The target was a lipocalin-like domain-containing protein from Pseudomonadota. The site, which spanned strands, short helices and loops, was approached by a nanobody (VHH).

Target sequence: MGDLAVQASDLIGEWKLDDFIVHRENGEAFHWPGEQSGTLIYTASGYVSVAQNRQPLANPSPEDAQRVSNFYTGRWRLGEEAGVVYHTALQSNVPAVIGQTMRREVEKLPDGRLKLSGQGLKESVTLIWSRLG

Starting nanobody: EVQLVESGGGLVQPGRSLTLSCAASGSTFDFIFQGWYRQAPGKQRELVAAIYIGDLLYADSVKGRFTISRDNAKNSIYLQMNSLRPEDTALYYCARASVSNAGKLYWGQGTQVTVSS

Predicted starting complex, target first:
């Protein structure tokens, strides 16, 4: 029964971003500032799409509004390790990650939401996703 | 305007170590990507190691031998290169992309690493 919670069928579908949390090495956790929105899509054919915005606060400059977007699309696969999904970027607004494979720890929460986590240098990032429809 | 300056390259024997440094000037800490690339003569530039928000990336050829690190107070990243091999010979560049303009990479001038007996 491996990591009982996560099979491909648990991921396939459309998800909206509920929360973006940064966990610092010292145990401090904080939410990324500004209103967040995002869509995550996993297809049965093996494509993943991620798009996120931080909504502008009142009276943003045009420059500020352009700076609050992040996206990539690419391929996904479950890892042999339990609770791991890999995303390989094919398109992105960050050119340096194109062709790179990103590792996400994935957990299905009791309430049906999806928790995806990535580990940076000394900080981890956790995104919480609700299924659409 | 962001400027990136690499240092620490040189000529070393196989099996030895080097530490590369990359200092940014005029910048903020608002970045989505910081990393090291290398380009050997006649080859395309390749990613060596990178800090991406929520990820650490290493080329397969350097895993276990190279370590990327960061000092936010000095606005610097480092590449510790252990167990160097002749195939690690290349011009090494640092690069960064800000969260606010992730389509623009800033590059340093490069620092040469030569591994030869």
């Amino acid at each position: 029964m491996g990591d009982l919670a996560v099979q491909a069928s648990d991921l396939i579908g459309e998800w909206k971003l509920d929360d973006f949390i940064v966990h610092r090495e010292n145990g401090e956790a904080f939410h990324w500032p500004g209103e967040q929105s995002g869509t995550l899509i996993y297809t049965a054919s093996g494509y993943v799409s991620v798009a996120q915005n931080r909504q502008p606060l009142a009276n943003p400059s045009p420059e500020d509004a352009q700076r609050v977007s992040n996206f990539y699309t690419g391929r996904w696969r479950l890892g042999e390790e339990a609770g791991v999904v890999y995303h390989t970027a094919l398109q992105s607004n960050v050119p340096a990650v194109i062709g790179q494979t990103m590792r996400r720890e994935v957990e299905k929460l009791p309430d049906g939401r999806l928790k995806l986590s990535g580990q940076g240098l000394k900080e981890s990032v956790t995104l919480i996703w609700s299924r659409l429809g | 305007e962001v400027q990136l300056v690499e240092s620490g390259g040189g000529l070393v024997q196989p099996g030895r170590s080097l530490t590369l440094s990359c200092a940014a000037s005029g910048s903020t800490f608002d970045f989505i990507f910081q990393g090291w690339y290398r380009q050997a003569p006649g080859k395309q530039r390749e990613l060596v190691a990178a800090i991406y928000i929520g990820d650490l990336l290493y080329a397969d050829s350097v895993k276990g031998r190279f370590t990327i690190s960061r000092d936010n107070a000095k606005n610097s990243i480092y590449l510790q290169m252990n167990s160097l091999r002749p195939e690690d010979t290349a011009l090494y560049y640092c690069a960064r992309a800000s969260v606010s303009n992730a389509g623009k990479l800033y590059w340093g001038q490069g620092t040469q690493v030569t591994v030869s007996s």

No experiment stands behind these structures or binding outcomes; all are predictions. Residues are numbered sequentially along each chain, not by an antibody scheme.

At the start, the binder's CDR1 lay against target Val94, Ala96 and Val97, while CDR2 ran along target residues 119 to 121 and formed a salt bridge with target Arg104. Each variant was made from, and compared with, the best design so far, called the parent sequence.

In the presence of tyrosine in place of Phe33, predicted binding appeared essentially unaffected. This CDR1 ring still rested on target Ala96 and Val97 and now reached Val94, while binder Tyr52 met target Tyr72. The added contacts brought no evident benefit, and phenylalanine stayed.

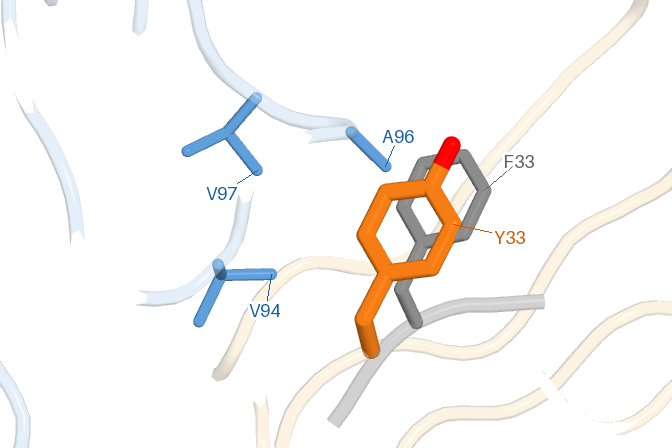
Tyrosine (orange) in place of Phe33 (gray), with target Val94, Ala96 and Val97 (blue). These views use one predicted model apiece and draw its polar contacts as dashes; the discussion ignores those that don't recur across predictions.

The variant with phenylalanine in place of Gly54 showed a large gain in predicted affinity. Glycine had offered only a backbone hydrogen bond to target Gln119. Phenylalanine kept it, added another to target Gly120, and set its ring among target Phe20, Arg104, Gly118, Val125 and Leu127. Filling this largely hydrophobic space beside CDR2 probably explained the gain. This became the parent sequence.

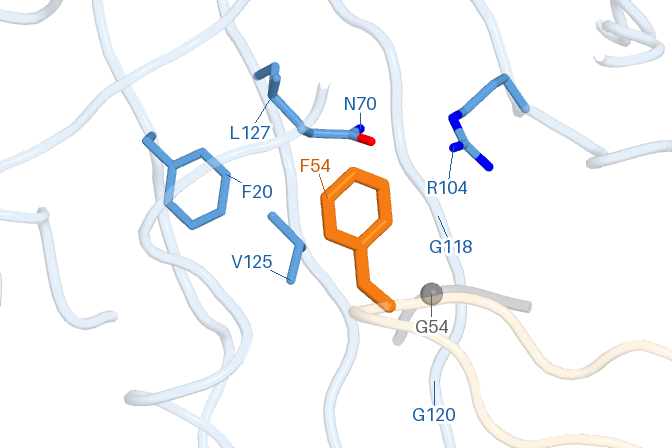
Phenylalanine in place of Gly54, with target Phe20, Arg104, Val125 and Leu127.

With proline in place of Ala102 and phenylalanine in place of Gly103, computed affinity increased. In CDR3, proline retained alanine's contact with target Val94, and phenylalanine leaned on target Pro95, which glycine had only grazed. A stiffer loop may have helped, although the substitutions were not tested separately here. Both were carried forward.

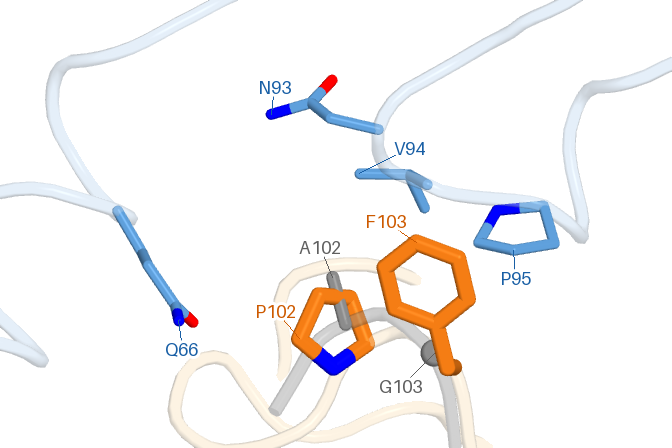
Proline and phenylalanine in place of Ala102 and Gly103, with target Asn93, Val94 and Pro95.

For the mutant with tyrosine in place of Leu56, predicted binding was greatly diminished. Tyrosine preserved leucine's contacts with target Gln119, Gly120 and Leu121, but binder Ile51 and Arg70 parted from that Leu121, and binder Phe54 lost its backbone bond to target Gln119. The larger ring seemingly displaced its neighbors, and leucine was retained.

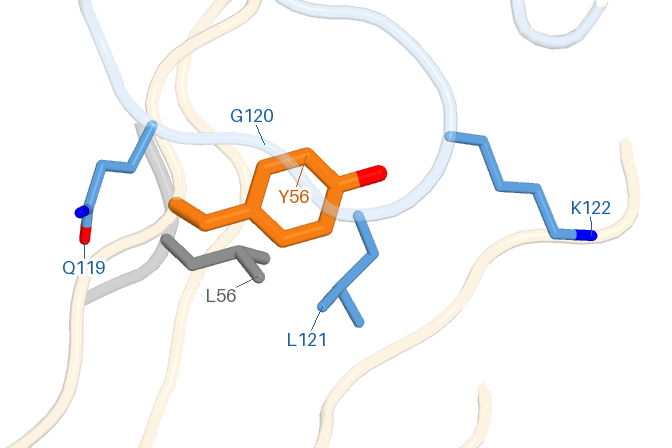
Tyrosine in place of Leu56, with target Gln119, Gly120 and Leu121.

Modeled next were isoleucine in place of Phe33 and glutamine in place of Asp55, which appeared to impair binding severely. Isoleucine reached target Ala96 but no longer Val97. Glutamine reduced the salt bridge with target Arg104 to a hydrogen bond and left target Met102. Either the lost charge or the thinner packing could have been responsible, and neither substitution was kept.

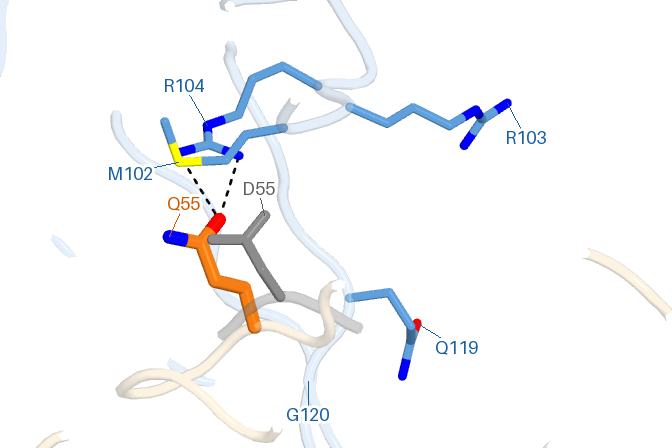
Glutamine in place of Asp55, with target Met102 and Arg104.

Following substitution of glutamate in place of Tyr52 and tyrosine in place of Phe103, the complex was predicted to be far less stable. Binder Tyr52 had hydrogen-bonded to target Asn70 and nestled against target Val94, Val97 and Met102, a nonpolar patch likely to disfavor a carboxylate. The variant could not be placed reliably, so its contacts were unknown, and it was dropped.

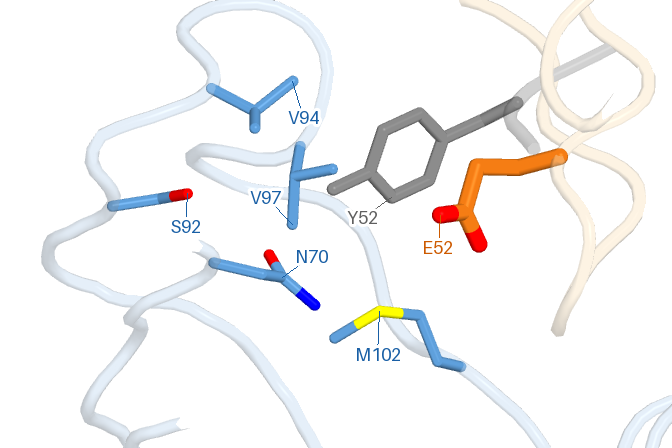
Glutamate in place of Tyr52, with target Asn70, Val94, Val97 and Met102.

In the presence of serine in place of Tyr52 and arginine in place of Phe103, modeled binding appeared sharply diminished. Arginine maintained the contact with target Pro95, whereas serine merely brushed target Val97 and lacked tyrosine's other interactions. Binder Pro102 also slipped off target Val94. Removing the tyrosine ring seemed the likelier cause, though it was not isolated. The parent sequence stood.

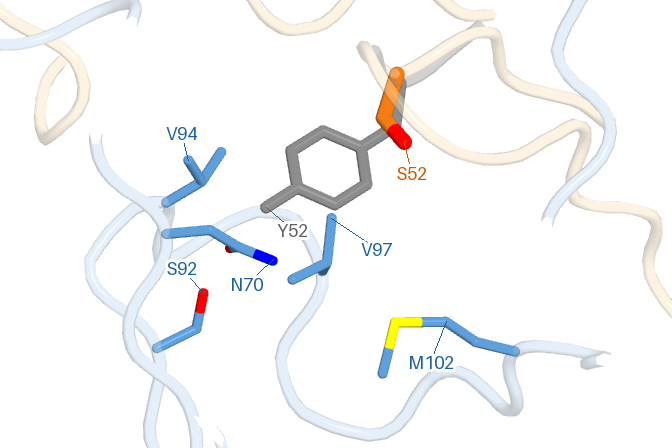
Serine in place of Tyr52, with target Asn70, Val94, Val97 and Met102.

The variant with serine in place of Asp30 showed no real change in computed affinity. This CDR1 aspartate had no consistent partner, while serine hydrogen-bonded to target Arg67. Such a bond may do little more than replace one to water, and the substitution was not adopted.

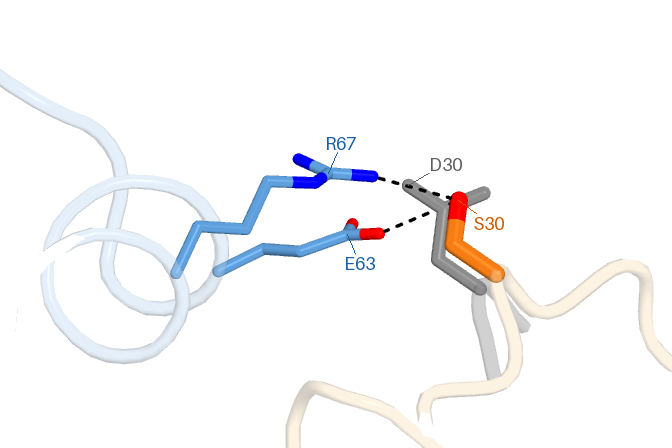
Serine in place of Asp30, with target Glu63 and Arg67.

With serine in place of Phe103, predicted affinity was maintained. Serine still touched target Pro95, and binder Pro102 picked up target Asn93, suggesting that an aromatic ring was dispensable here. With nothing gained, the parent sequence kept phenylalanine.

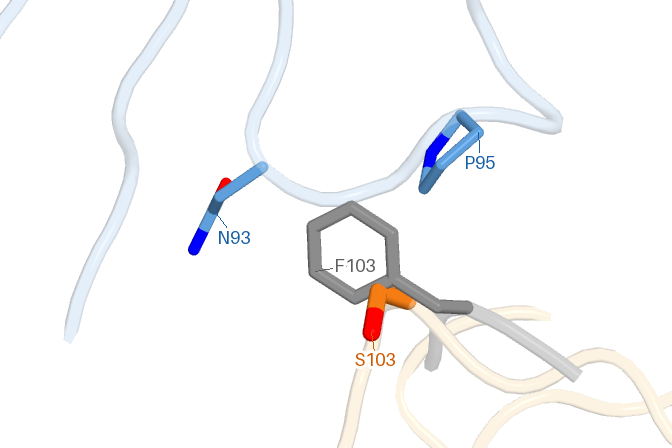
Serine in place of Phe103, with target Asn93 and Pro95.

For the mutant with serine in place of Asp30 and arginine in place of Ile32, modeled binding was preserved. Serine only skimmed target Glu63 and Arg67. Arginine lay against target Val94 as isoleucine had, and added hydrogen bonds to the backbone of target Gln66 and Ser69. The cost of ordering a long side chain may have offset those bonds. Neither substitution advanced.

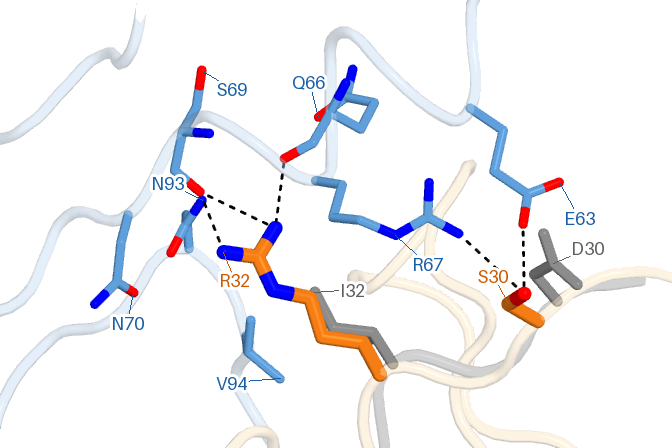
Arginine and serine in place of Ile32 and Asp30, with target Gln66, Arg67, Ser69 and Val94.

Methionine in place of Pro102, when modeled, appeared to impair binding. It held the contact with target Val94 and added Asn93, so the contacts did not explain the decline. Proline's restraint of the CDR3 backbone may have mattered more than extra reach, and proline remained.

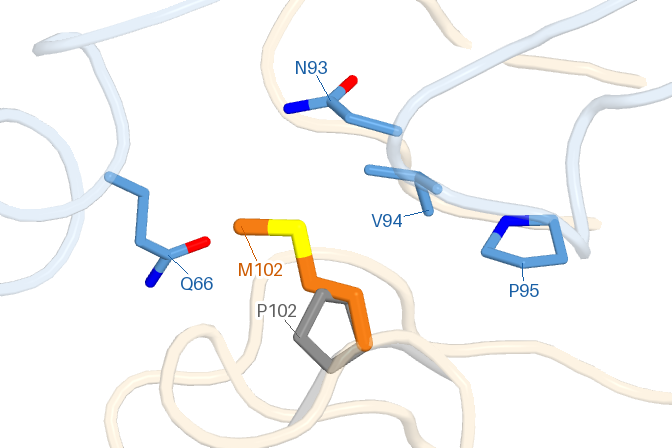
Methionine in place of Pro102, with target Asn93, Val94 and Pro95.

Following the introduction of tyrosine in place of Phe33 and tryptophan in place of Pro102, the computed complex was much less stable. No dependable binding geometry emerged, and the variant was discarded. Since the tyrosine had been neutral in an earlier background, suspicion fell on exchanging compact proline for bulky tryptophan beside target Val94.

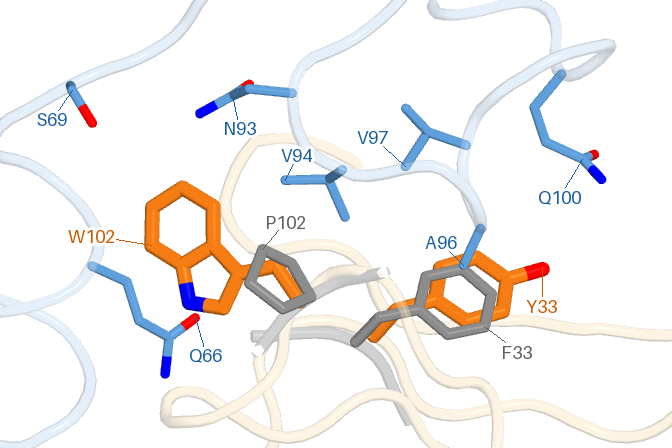
Tryptophan and tyrosine in place of Pro102 and Phe33, with target Asn93, Val94, Ala96 and Val97.

In the presence of valine in place of Leu56, predicted binding appeared unaffected. Valine reproduced the backbone bond to target Gln119 and the packing against Gly120 and Leu121. Unlike tyrosine, this smaller aliphatic residue apparently fitted without disturbing its neighbors. The parent sequence was unchanged.

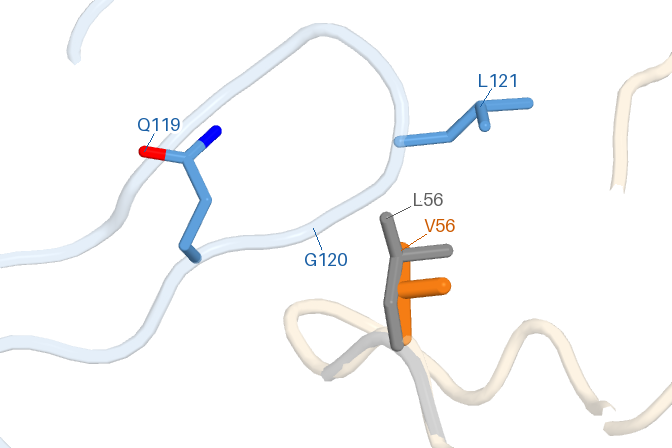
Valine in place of Leu56, with target Gln119, Gly120 and Leu121.

The variant with tyrosine in place of Asp30 and isoleucine in place of Asp55 showed a large loss in predicted affinity. Tyrosine gained a hydrogen bond to target Glu123. Isoleucine lay against target Met102 and Arg104 but could form no salt bridge, and binder Phe54 and Leu56 lost their backbone bonds to target Gln119. This rejected pair again suggested, without proving, that the charge of binder Asp55 mattered.

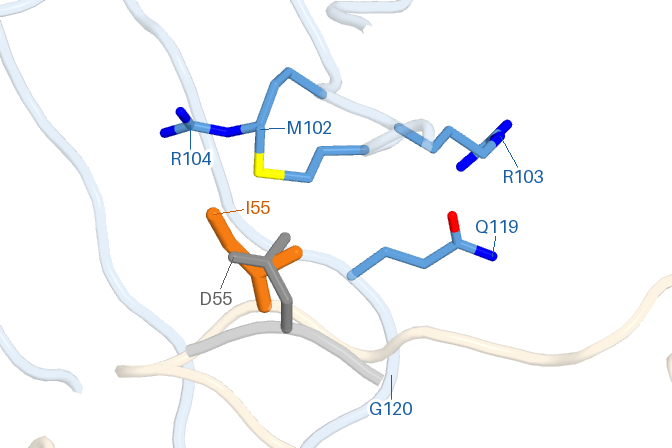
Isoleucine in place of Asp55, with target Met102, Arg104 and Gln119.

With serine in place of Asp30 and aspartate in place of Ile53, computed affinity increased. Isoleucine had scarcely reached target Gly120, whereas the new aspartate formed a salt bridge with target Arg54. Binder Arg70, Asn72 and Val99 gained contacts with target Gln66, Pro62 and Val68, respectively, although binder Leu56 lost its backbone bond. Serine hardly met target Ala65 and had been neutral alone, so the aspartate probably supplied the benefit. Both entered the parent sequence.

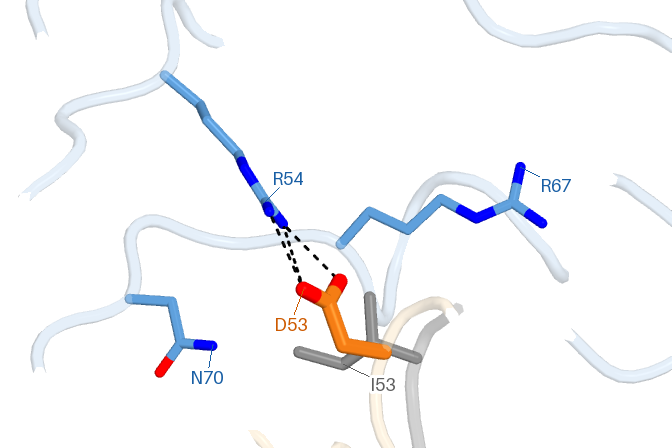
Aspartate in place of Ile53, with target Arg54, Arg67 and Asn70.

For the mutant with asparagine in place of Ile32 and alanine in place of Pro102, predicted binding was diminished. Asparagine made only glancing contact with target Gln66 and Val94, while alanine still rested on that valine. Weaker hydrophobic packing, a looser CDR3 or both could have accounted for this, and the pair was set aside.

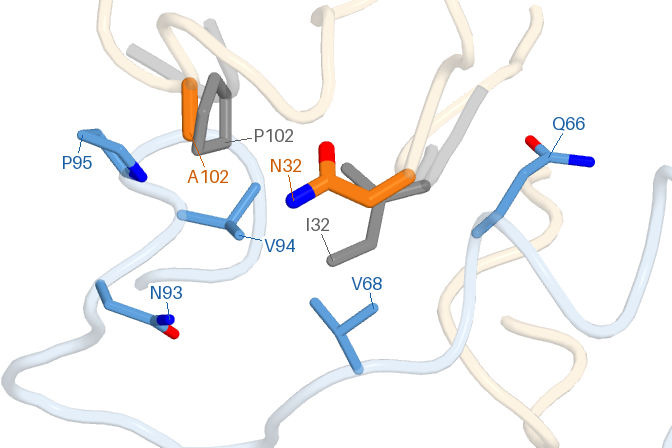
Alanine and asparagine in place of Pro102 and Ile32, with target Gln66, Asn93 and Val94.

The best design overall carried Ser30, Asp53, Phe54, Pro102 and Phe103. It ranked far above the start in predicted binding, and its interface was modeled with confidence.

Final nanobody: EVQLVESGGGLVQPGRSLTLSCAASGSTFSFIFQGWYRQAPGKQRELVAAIYDFDLLYADSVKGRFTISRDNAKNSIYLQMNSLRPEDTALYYCARASVSNPFKLYWGQGTQVTVSS

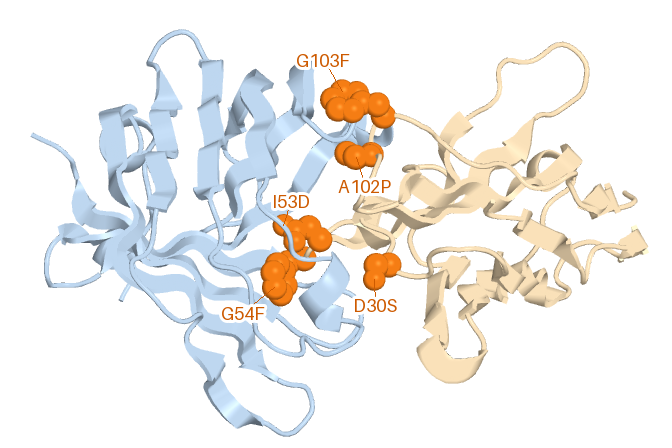
The final complex, with the target pale blue, the binder pale orange and side chains that differ from the start as orange spheres.

Against this target, the predictions favored an interface carried by the binder's CDR2. The clearest preference was for phenylalanine at 54, against target Phe20 and Val125. Paired substitutions also supported tyrosine at 52, over target Val94 and Val97, and aspartates at 53 and 55, facing target Arg54 and Arg104. Binder position 56 suited a modest aliphatic residue, leucine or valine. Around target residues 94 to 97, the models favored a binder with proline at 102 and, more tentatively, an aromatic ring at 33 and enough nonpolar length at 32 to cover target Val94. Serine was tolerated at binder positions 30 and 103.

The predictions argued against a bulky ring at binder position 56, replacing Pro102, removing the ring at 52 or neutralizing Asp55. Extra hydrogen bonds from CDR1 offered little, whereas filling hydrophobic space and pairing with the target's arginines went with better predicted binding.